# Substitutions in a minibinder against RidA

A tryptophan, bordered by alanines, a valine and a phenylalanine, distinguished this mostly helical site on the enamine deaminase RidA (YjgF/YER057c/UK114 family) from Alphaproteobacteria. Several glutamates surrounded that nonpolar patch.

Target sequence: MIRHHLKSADAQGLSAVRSSSIAVVNGTAHMTVIPPLPIRHDQTAAEQAAAIFQEIERRLESVGSSKSRIAHITIWLSHLMYFQEVTEVWNEWVDPANPPVRACAQVNLANKNLKVEMIVVADAS

Starting minibinder, 67 residues: SELEGLSPRQRRIARAIRRKARENGVTLTREQFRELLRASAADIMSLLTFPNGVSIGVTRDKVWVFR

All structures and outcomes here came from a structural model and, though plausible, were never verified by measurement.

The binder met the site with a loop and three strands, its Met45 and Thr59 both touching the target's tryptophan, Trp93. Each candidate was compared with the parent sequence, meaning the best design up to that point.

## Asp43 to Lys and Leu47 to Pro

Binder Asp43 made a salt bridge and a backbone hydrogen bond with target Lys67. Leu47, on the first strand, touched target Ala51 and made a backbone hydrogen bond to Gln54. Computed binding went down sharply with both substitutions, and no reliable pose emerged. Lysine may have repelled Lys67, while proline lacks an amide hydrogen and could have distorted the strand.

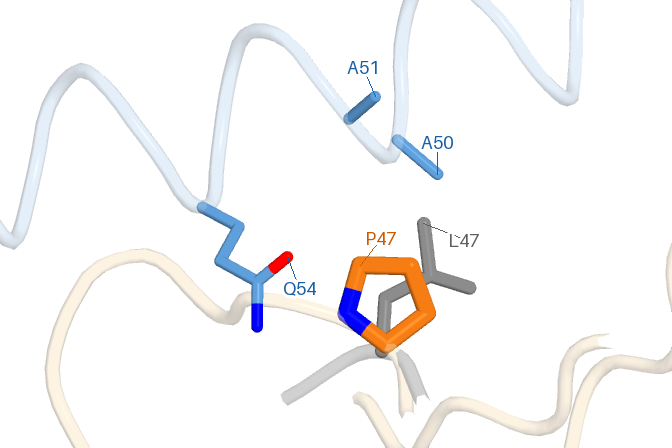
Leu47 to Pro, overlaid on the parent's pose, with the old side chain gray, the new one orange, and target Ala50, Ala51 and Gln54 blue. Here and below, any dashes link polar atoms that lie close in one sampled model; the text follows the consensus of the predictions, so the two can differ.

## Ile44 to Arg

Ile44, in the binder's loop, rested against target Glu57. Arginine was expected to enhance affinity greatly, and this candidate became the parent sequence. Arg44 kept the Glu57 contact and added a salt bridge to target Glu61, suggesting that a long, positive side chain suited this acidic stretch of helix.

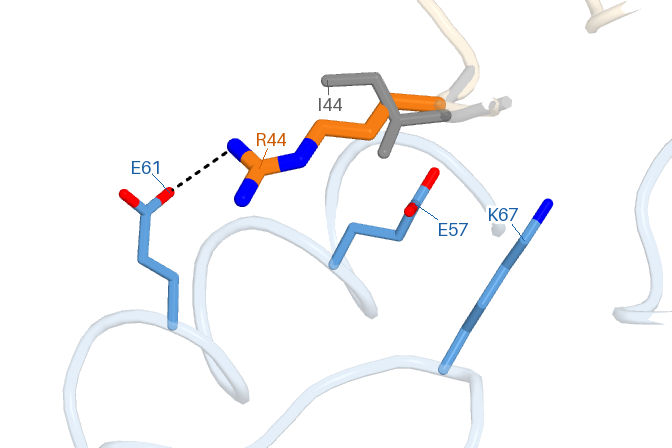
Ile44 to Arg beside target Glu57, Glu61 and Lys67.

## Ser55 to His and Trp64 to Met

Ser55, on the binder's second strand, hydrogen-bonded to target Glu47, while Trp64 on the third covered Val89 and Glu92. Computed binding went far down for the pair, leaving the binder's placement uncertain. Crowding by histidine or loss of the flat aromatic surface could have been responsible.

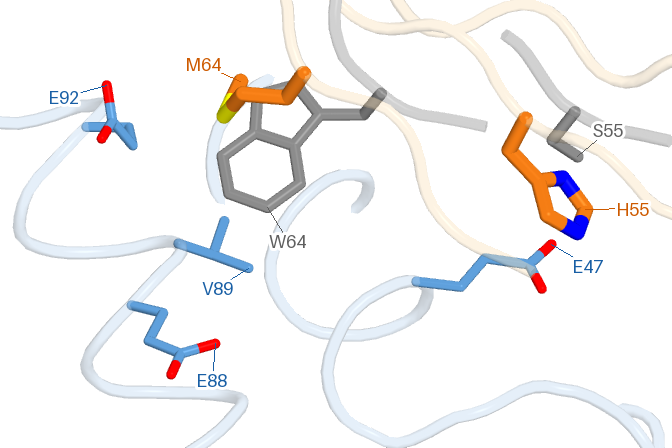
Trp64 to Met and Ser55 to His, with target Glu47, Glu88, Val89 and Glu92.

## Arg44 to Tyr

The parent's Arg44 lay along target Glu57 and paired with Glu61. Tyrosine was expected to reduce affinity severely, and gave no dependable complex. A neutral ring cannot form that salt bridge, which supported the inference that charge mattered here.

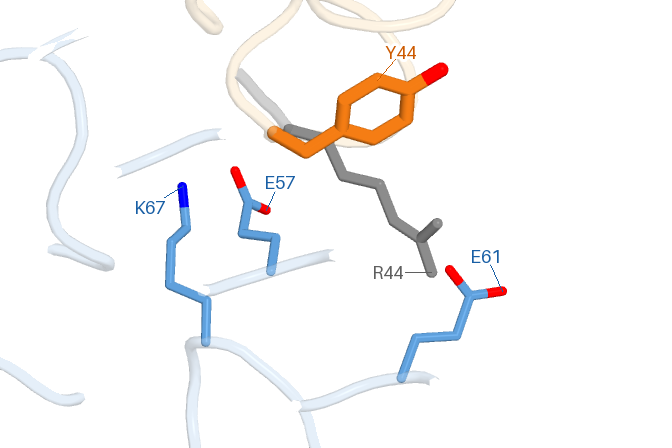
Arg44 to Tyr near target Glu57, Glu61 and Lys67.

## Asp61 to Thr and Lys62 to Thr

Binder Asp61 only grazed target Glu92, whereas Lys62 leaned against it. With threonine at both positions, computed binding went down steeply and the pose was unresolved. Losing a positive charge near Glu92 may have hurt, or two branched residues may have strained the turn.

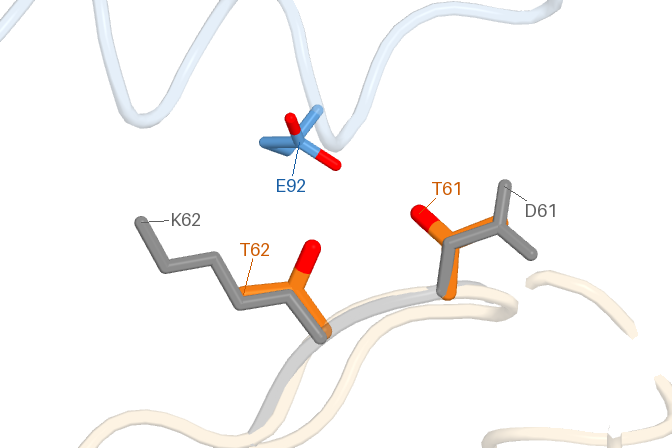
Lys62 to Thr and Asp61 to Thr, overlaid on the parent's pose by target Glu92.

## Arg60 to Met

Arg60, in the loop between the binder's second and third strands, touched target Pro96. The substitution was expected to reduce affinity greatly. No trustworthy pose remained, and the old contact did not explain why, since methionine can also sit against proline.

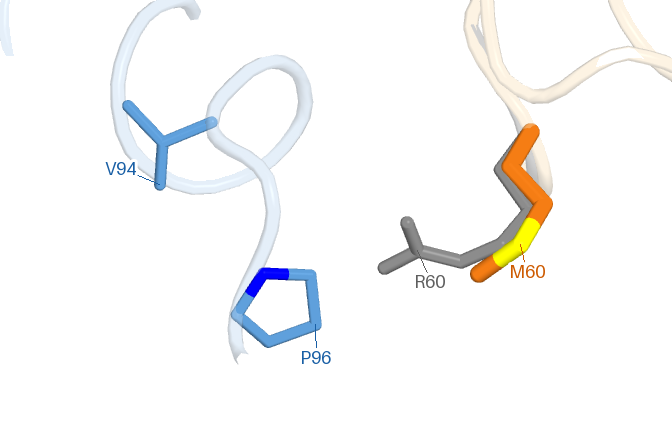
Arg60 to Met, overlaid on the parent's pose near target Val94 and Pro96.

## Met45 to Phe and Trp64 to Phe

Binder Met45 nestled among target Ala50, Phe53, Gln54 and Trp93, with a backbone hydrogen bond to Glu57. Binder Trp64 lay over Val89 and Glu92. Computed binding went down heavily, and the model could not settle on a complex. A rigid ring may have fitted poorly where methionine could flex, though this candidate did not separate the substitutions.

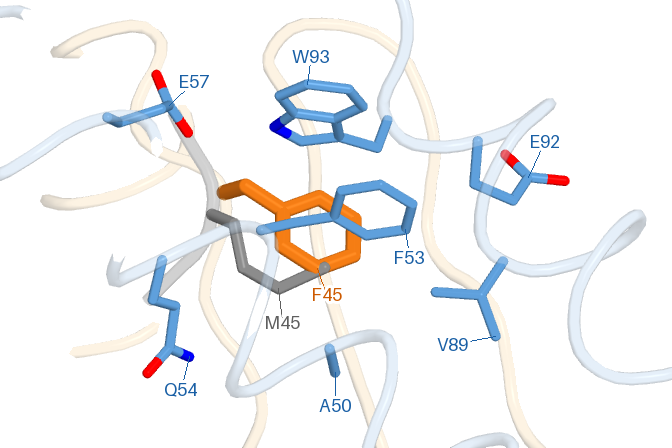
Met45 to Phe among target Ala50, Phe53, Gln54 and Trp93.

## Thr59 to Asn

On the binder's second strand, Thr59 contacted target Glu92 and Trp93. Asparagine sent computed binding far down, with no credible pose. Threonine's methyl group and its preference for strands were both plausible losses.

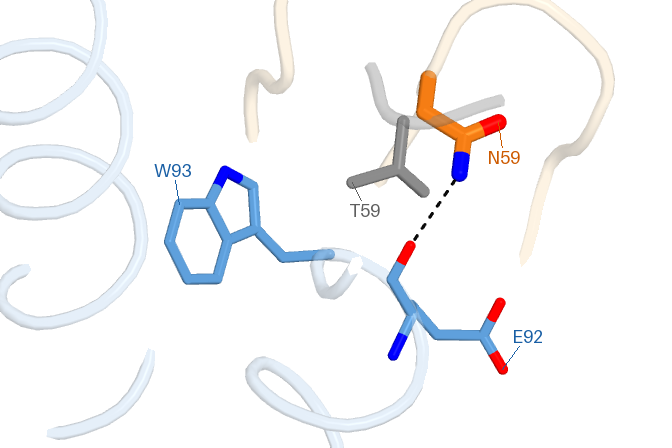
Thr59 to Asn against target Glu92 and Trp93.

## Leu47 to Arg

In this parent sequence, Leu47 sat against target Ala50 and Ala51. Arginine was expected to reduce affinity markedly, and the binder could not be placed reliably. The small, nonpolar alanines probably offered little to a long, charged side chain.

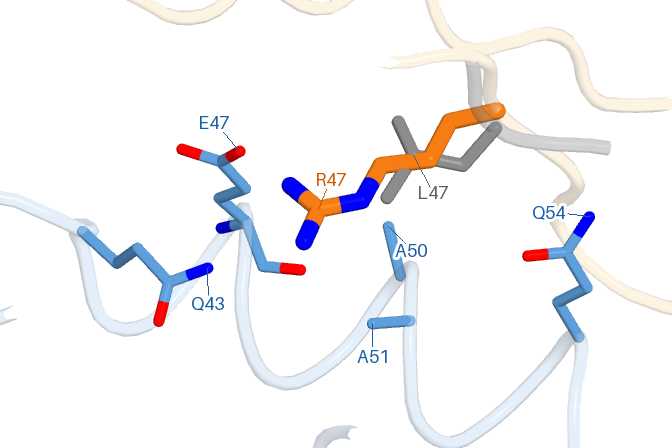
Leu47 to Arg, overlaid on the parent's pose near target Glu47, Ala50, Ala51 and Gln54.

## Ser46 to Lys and Trp64 to Phe

Binder Ser46 brushed target Gln54, and Trp64 covered Val89 and Glu92. Computed binding went up, and both substitutions entered the parent sequence. Lys46 still only brushed Gln54, Phe64 kept the tryptophan's partners, and binder Leu47 regained its backbone hydrogen bond to Gln54. The strands may have settled more favorably, though neither substitution could be credited alone. Phe64's acceptance here pointed to Phe45 as the likelier cause of the earlier loss.

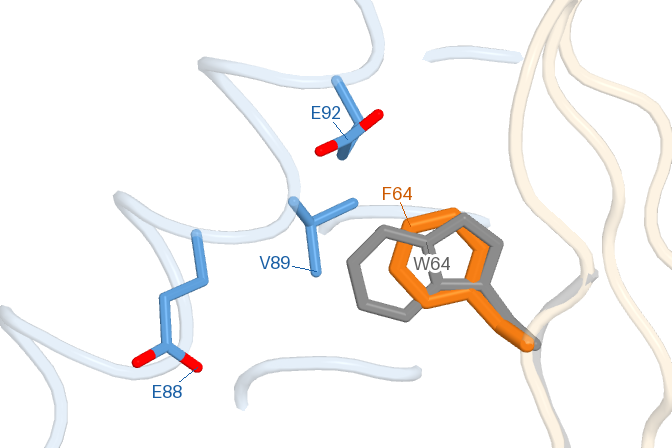
Trp64 to Phe beside target Glu88, Val89 and Glu92.

## Leu47 to Lys and Phe64 to Tyr

Binder Leu47 touched target Ala50 and Ala51 and hydrogen-bonded to Gln54, while Phe64 met Val89 and Glu92. Together the substitutions were expected to reduce affinity greatly, and no clear pose resulted. Each brought a polar group toward nonpolar surface, so either might have been costly.

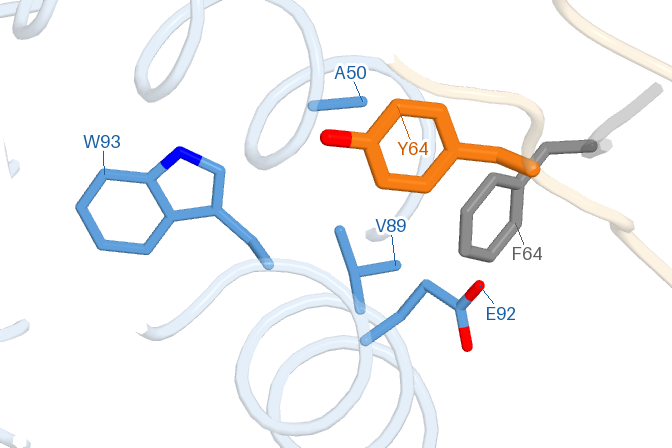
Phe64 to Tyr with target Ala50, Val89, Glu92 and Trp93.

## Asp43 to Ser and Asp61 to Asn

Binder Asp43 held target Lys67 through a salt bridge and a backbone hydrogen bond, and Asp61 skimmed Glu92. This candidate was expected to enhance affinity and became the parent sequence. Ser43 kept the backbone bond without the salt bridge, and Asn61 remained marginal to Glu92. Removing two negative charges near a glutamate-rich surface may have outweighed the lost ion pair, although each substitution's share was unknown.

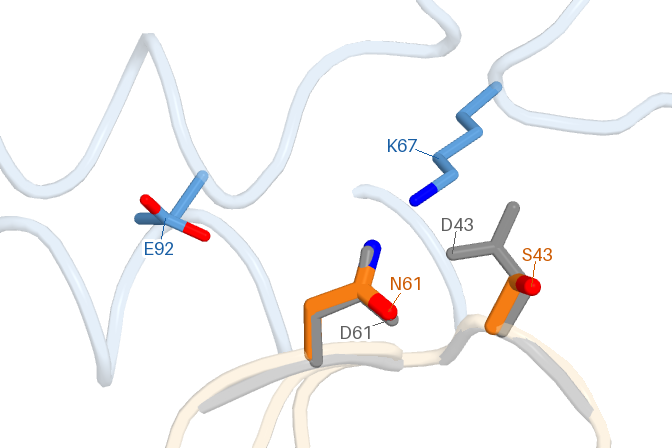
Asp43 to Ser and Asp61 to Asn, with target Lys67 and Glu92.

## Thr59 to Ile and Phe64 to Tyr

The parent's Thr59 rested on target Glu92 and Trp93, and its Phe64 on Val89 and Glu92. Computed binding went down sharply, without a convincing complex. Tyr64 had now featured in two large losses, making its hydroxyl suspect, but it was never tested alone and isoleucine could have crowded Trp93.

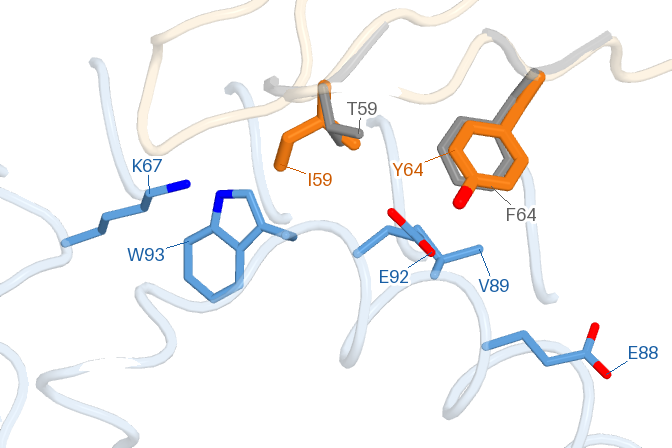
Phe64 to Tyr and Thr59 to Ile, overlaid on the parent's pose near target Val89, Glu92 and Trp93.

## Ser55 to Ala

Binder Ser55 formed a hydrogen bond with target Glu47. Computed binding was essentially unchanged by alanine, and the parent sequence kept serine. Ala55 lay against Glu47 without that bond, suggesting that small size mattered more than the hydroxyl.

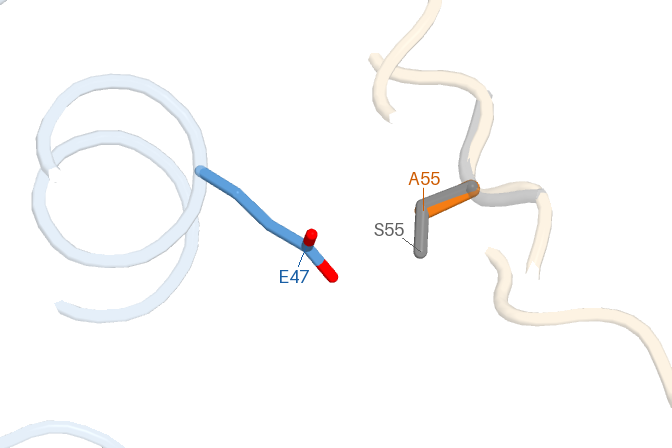
Ser55 to Ala next to target Glu47.

## Leu47 to Lys

Binder Leu47 contacted target Ala51 and shared a backbone hydrogen bond with Gln54. Lysine alone drove computed binding far down and left the pose in doubt. As with arginine, charge seemed unsuited to this alanine surface, so the earlier loss with Lys47 and Tyr64 need not have involved the tyrosine.

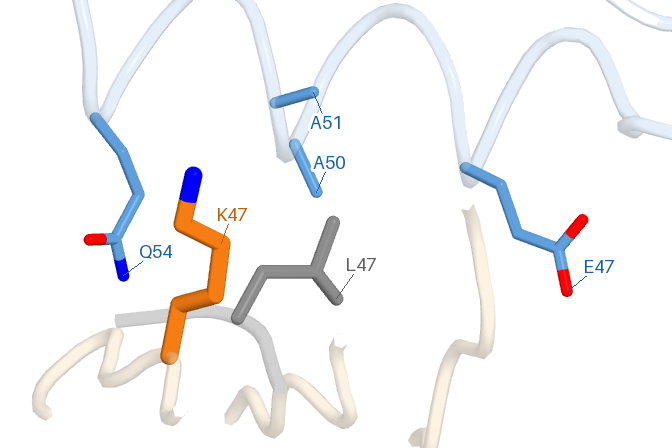
Leu47 to Lys near target Glu47, Ala50, Ala51 and Gln54.

## Met45 to Ile and Lys46 to Met

Binder Met45 touched target Ala50, Phe53 and Gln54 and made a backbone hydrogen bond to Glu57, while Lys46 scarcely reached Gln54. The pair was expected to reduce affinity greatly. Ile45 nevertheless kept those contacts and added target Trp93, and Met46 stayed peripheral. Elsewhere, binder Arg44 gained a salt bridge to Glu57 and Thr59 lost contact with Trp93. Branched isoleucine may have shifted the fit, but the contacts did not explain so large a loss.

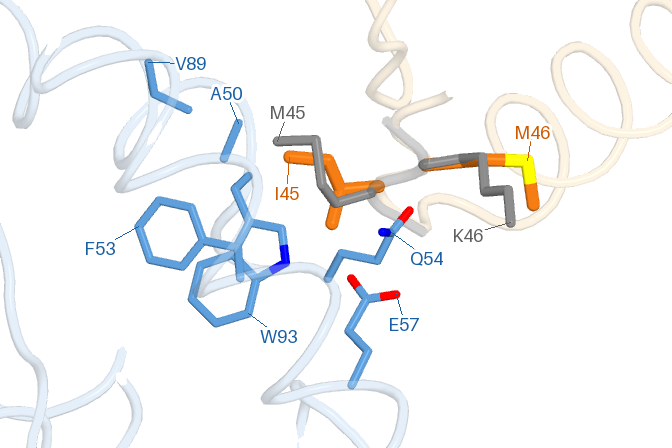
Met45 to Ile and Lys46 to Met among target Ala50, Phe53, Gln54, Glu57 and Trp93.

## Leu47 to Trp

The parent's Leu47 lay on target Ala51, its backbone bonded to Gln54. With tryptophan, computed binding went down steeply and no secure pose was found. The ring was probably too bulky, implying that this position depended on size as well as nonpolar character.

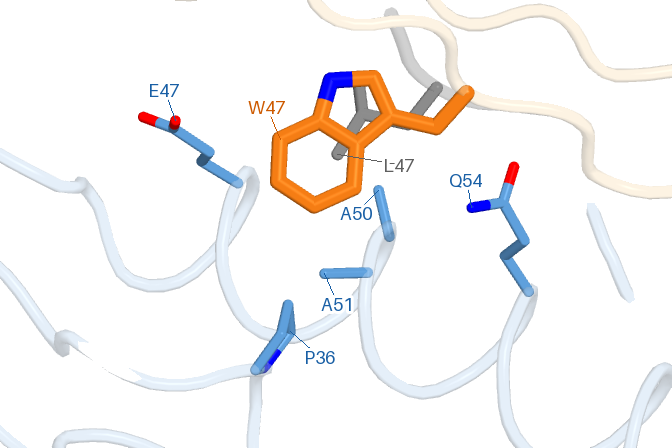
Leu47 to Trp with target Pro36, Glu47, Ala50, Ala51 and Gln54.

## Met45 to Asp and Leu47 to Glu

Between them, binder Met45 and Leu47 covered target Ala50, Ala51, Phe53 and Gln54. Two acids in their place were expected to reduce affinity severely, and yielded no reliable complex. Burying carboxylates on this patch, close to target Glu47 and Glu57, was likely unfavorable.

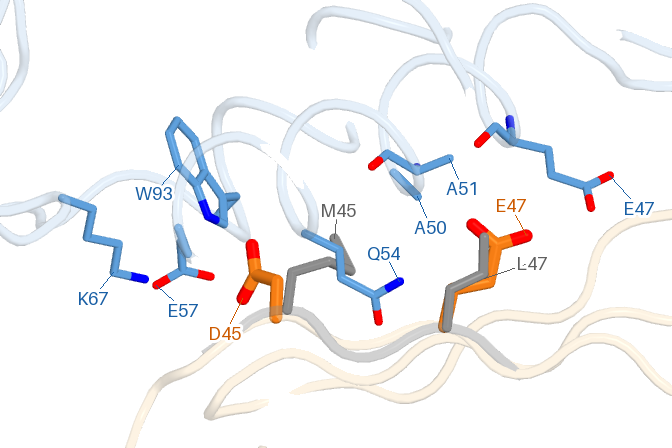
Met45 to Asp and Leu47 to Glu, overlaid on the parent's pose near target Glu47, Ala50, Ala51, Gln54 and Glu57.

## Thr49 to Trp and Lys62 to Tyr

Thr49, on the binder's first strand, lightly touched target Arg40 and Glu47, while Lys62 lay against Glu92. Computed binding went far down, and the placement was uncertain. Tryptophan may have crowded the interface edge, or Glu92 may have favored the lysine, which had also been removed in an earlier losing pair.

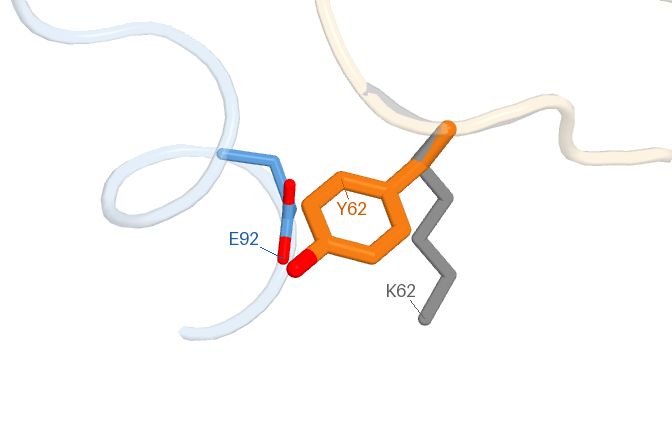
Lys62 to Tyr, overlaid on the parent's pose beside target Glu92.

## The resulting design and the target's preferences

The best design overall was the candidate that introduced Asp43 to Ser and Asp61 to Asn, having inherited Ile44 to Arg, Ser46 to Lys and Trp64 to Phe. Its computed binding was far above that of the starting design.

Final sequence: SELEGLSPRQRRIARAIRRKARENGVTLTREQFRELLRASAASRMKLLTFPNGVSIGVTRNKVFVFR

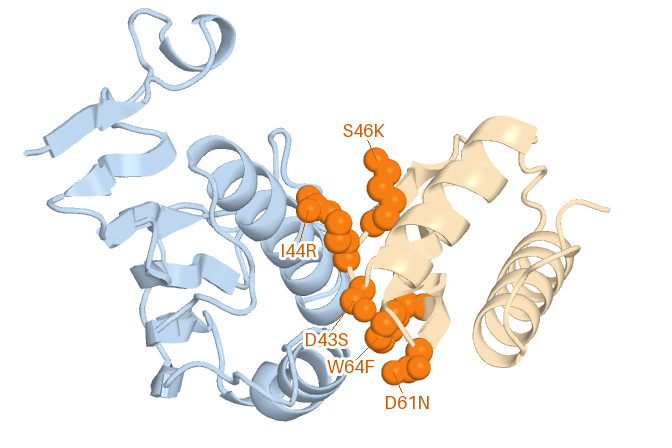
The whole final complex, with the target pale blue, the binder pale orange, and side chains that differ from the start as orange spheres.

The predictions favored a closely fitted nonpolar center on the binder: flexible Met45 against target Ala50 and Phe53, medium-sized Leu47 against Ala51, and Phe64 over Val89 and Glu92. Binder Phe66 covered target Ala46, Glu47 and Ala50 but was never varied. Backbone hydrogen bonds tied binder positions 43, 45 and 47 to target Lys67, Glu57 and Gln54, respectively.

Around that center, they favored arginine at binder position 44 to reach target Glu61, threonine at 59 beside Trp93, arginine at 60, and a small residue at 55. Neutral residues at 43 and 61 were preferred as a pair, while support for lysine at 46 and 62 also came only from paired substitutions.

They argued most directly against positive charge or a bulky ring at binder position 47, tyrosine at 44, asparagine at 59 and methionine at 60. Replacing Met45, or placing proline or glutamate at 47, histidine at 55, or tyrosine or methionine at 64, also looked best avoided, though each was seen only alongside another substitution.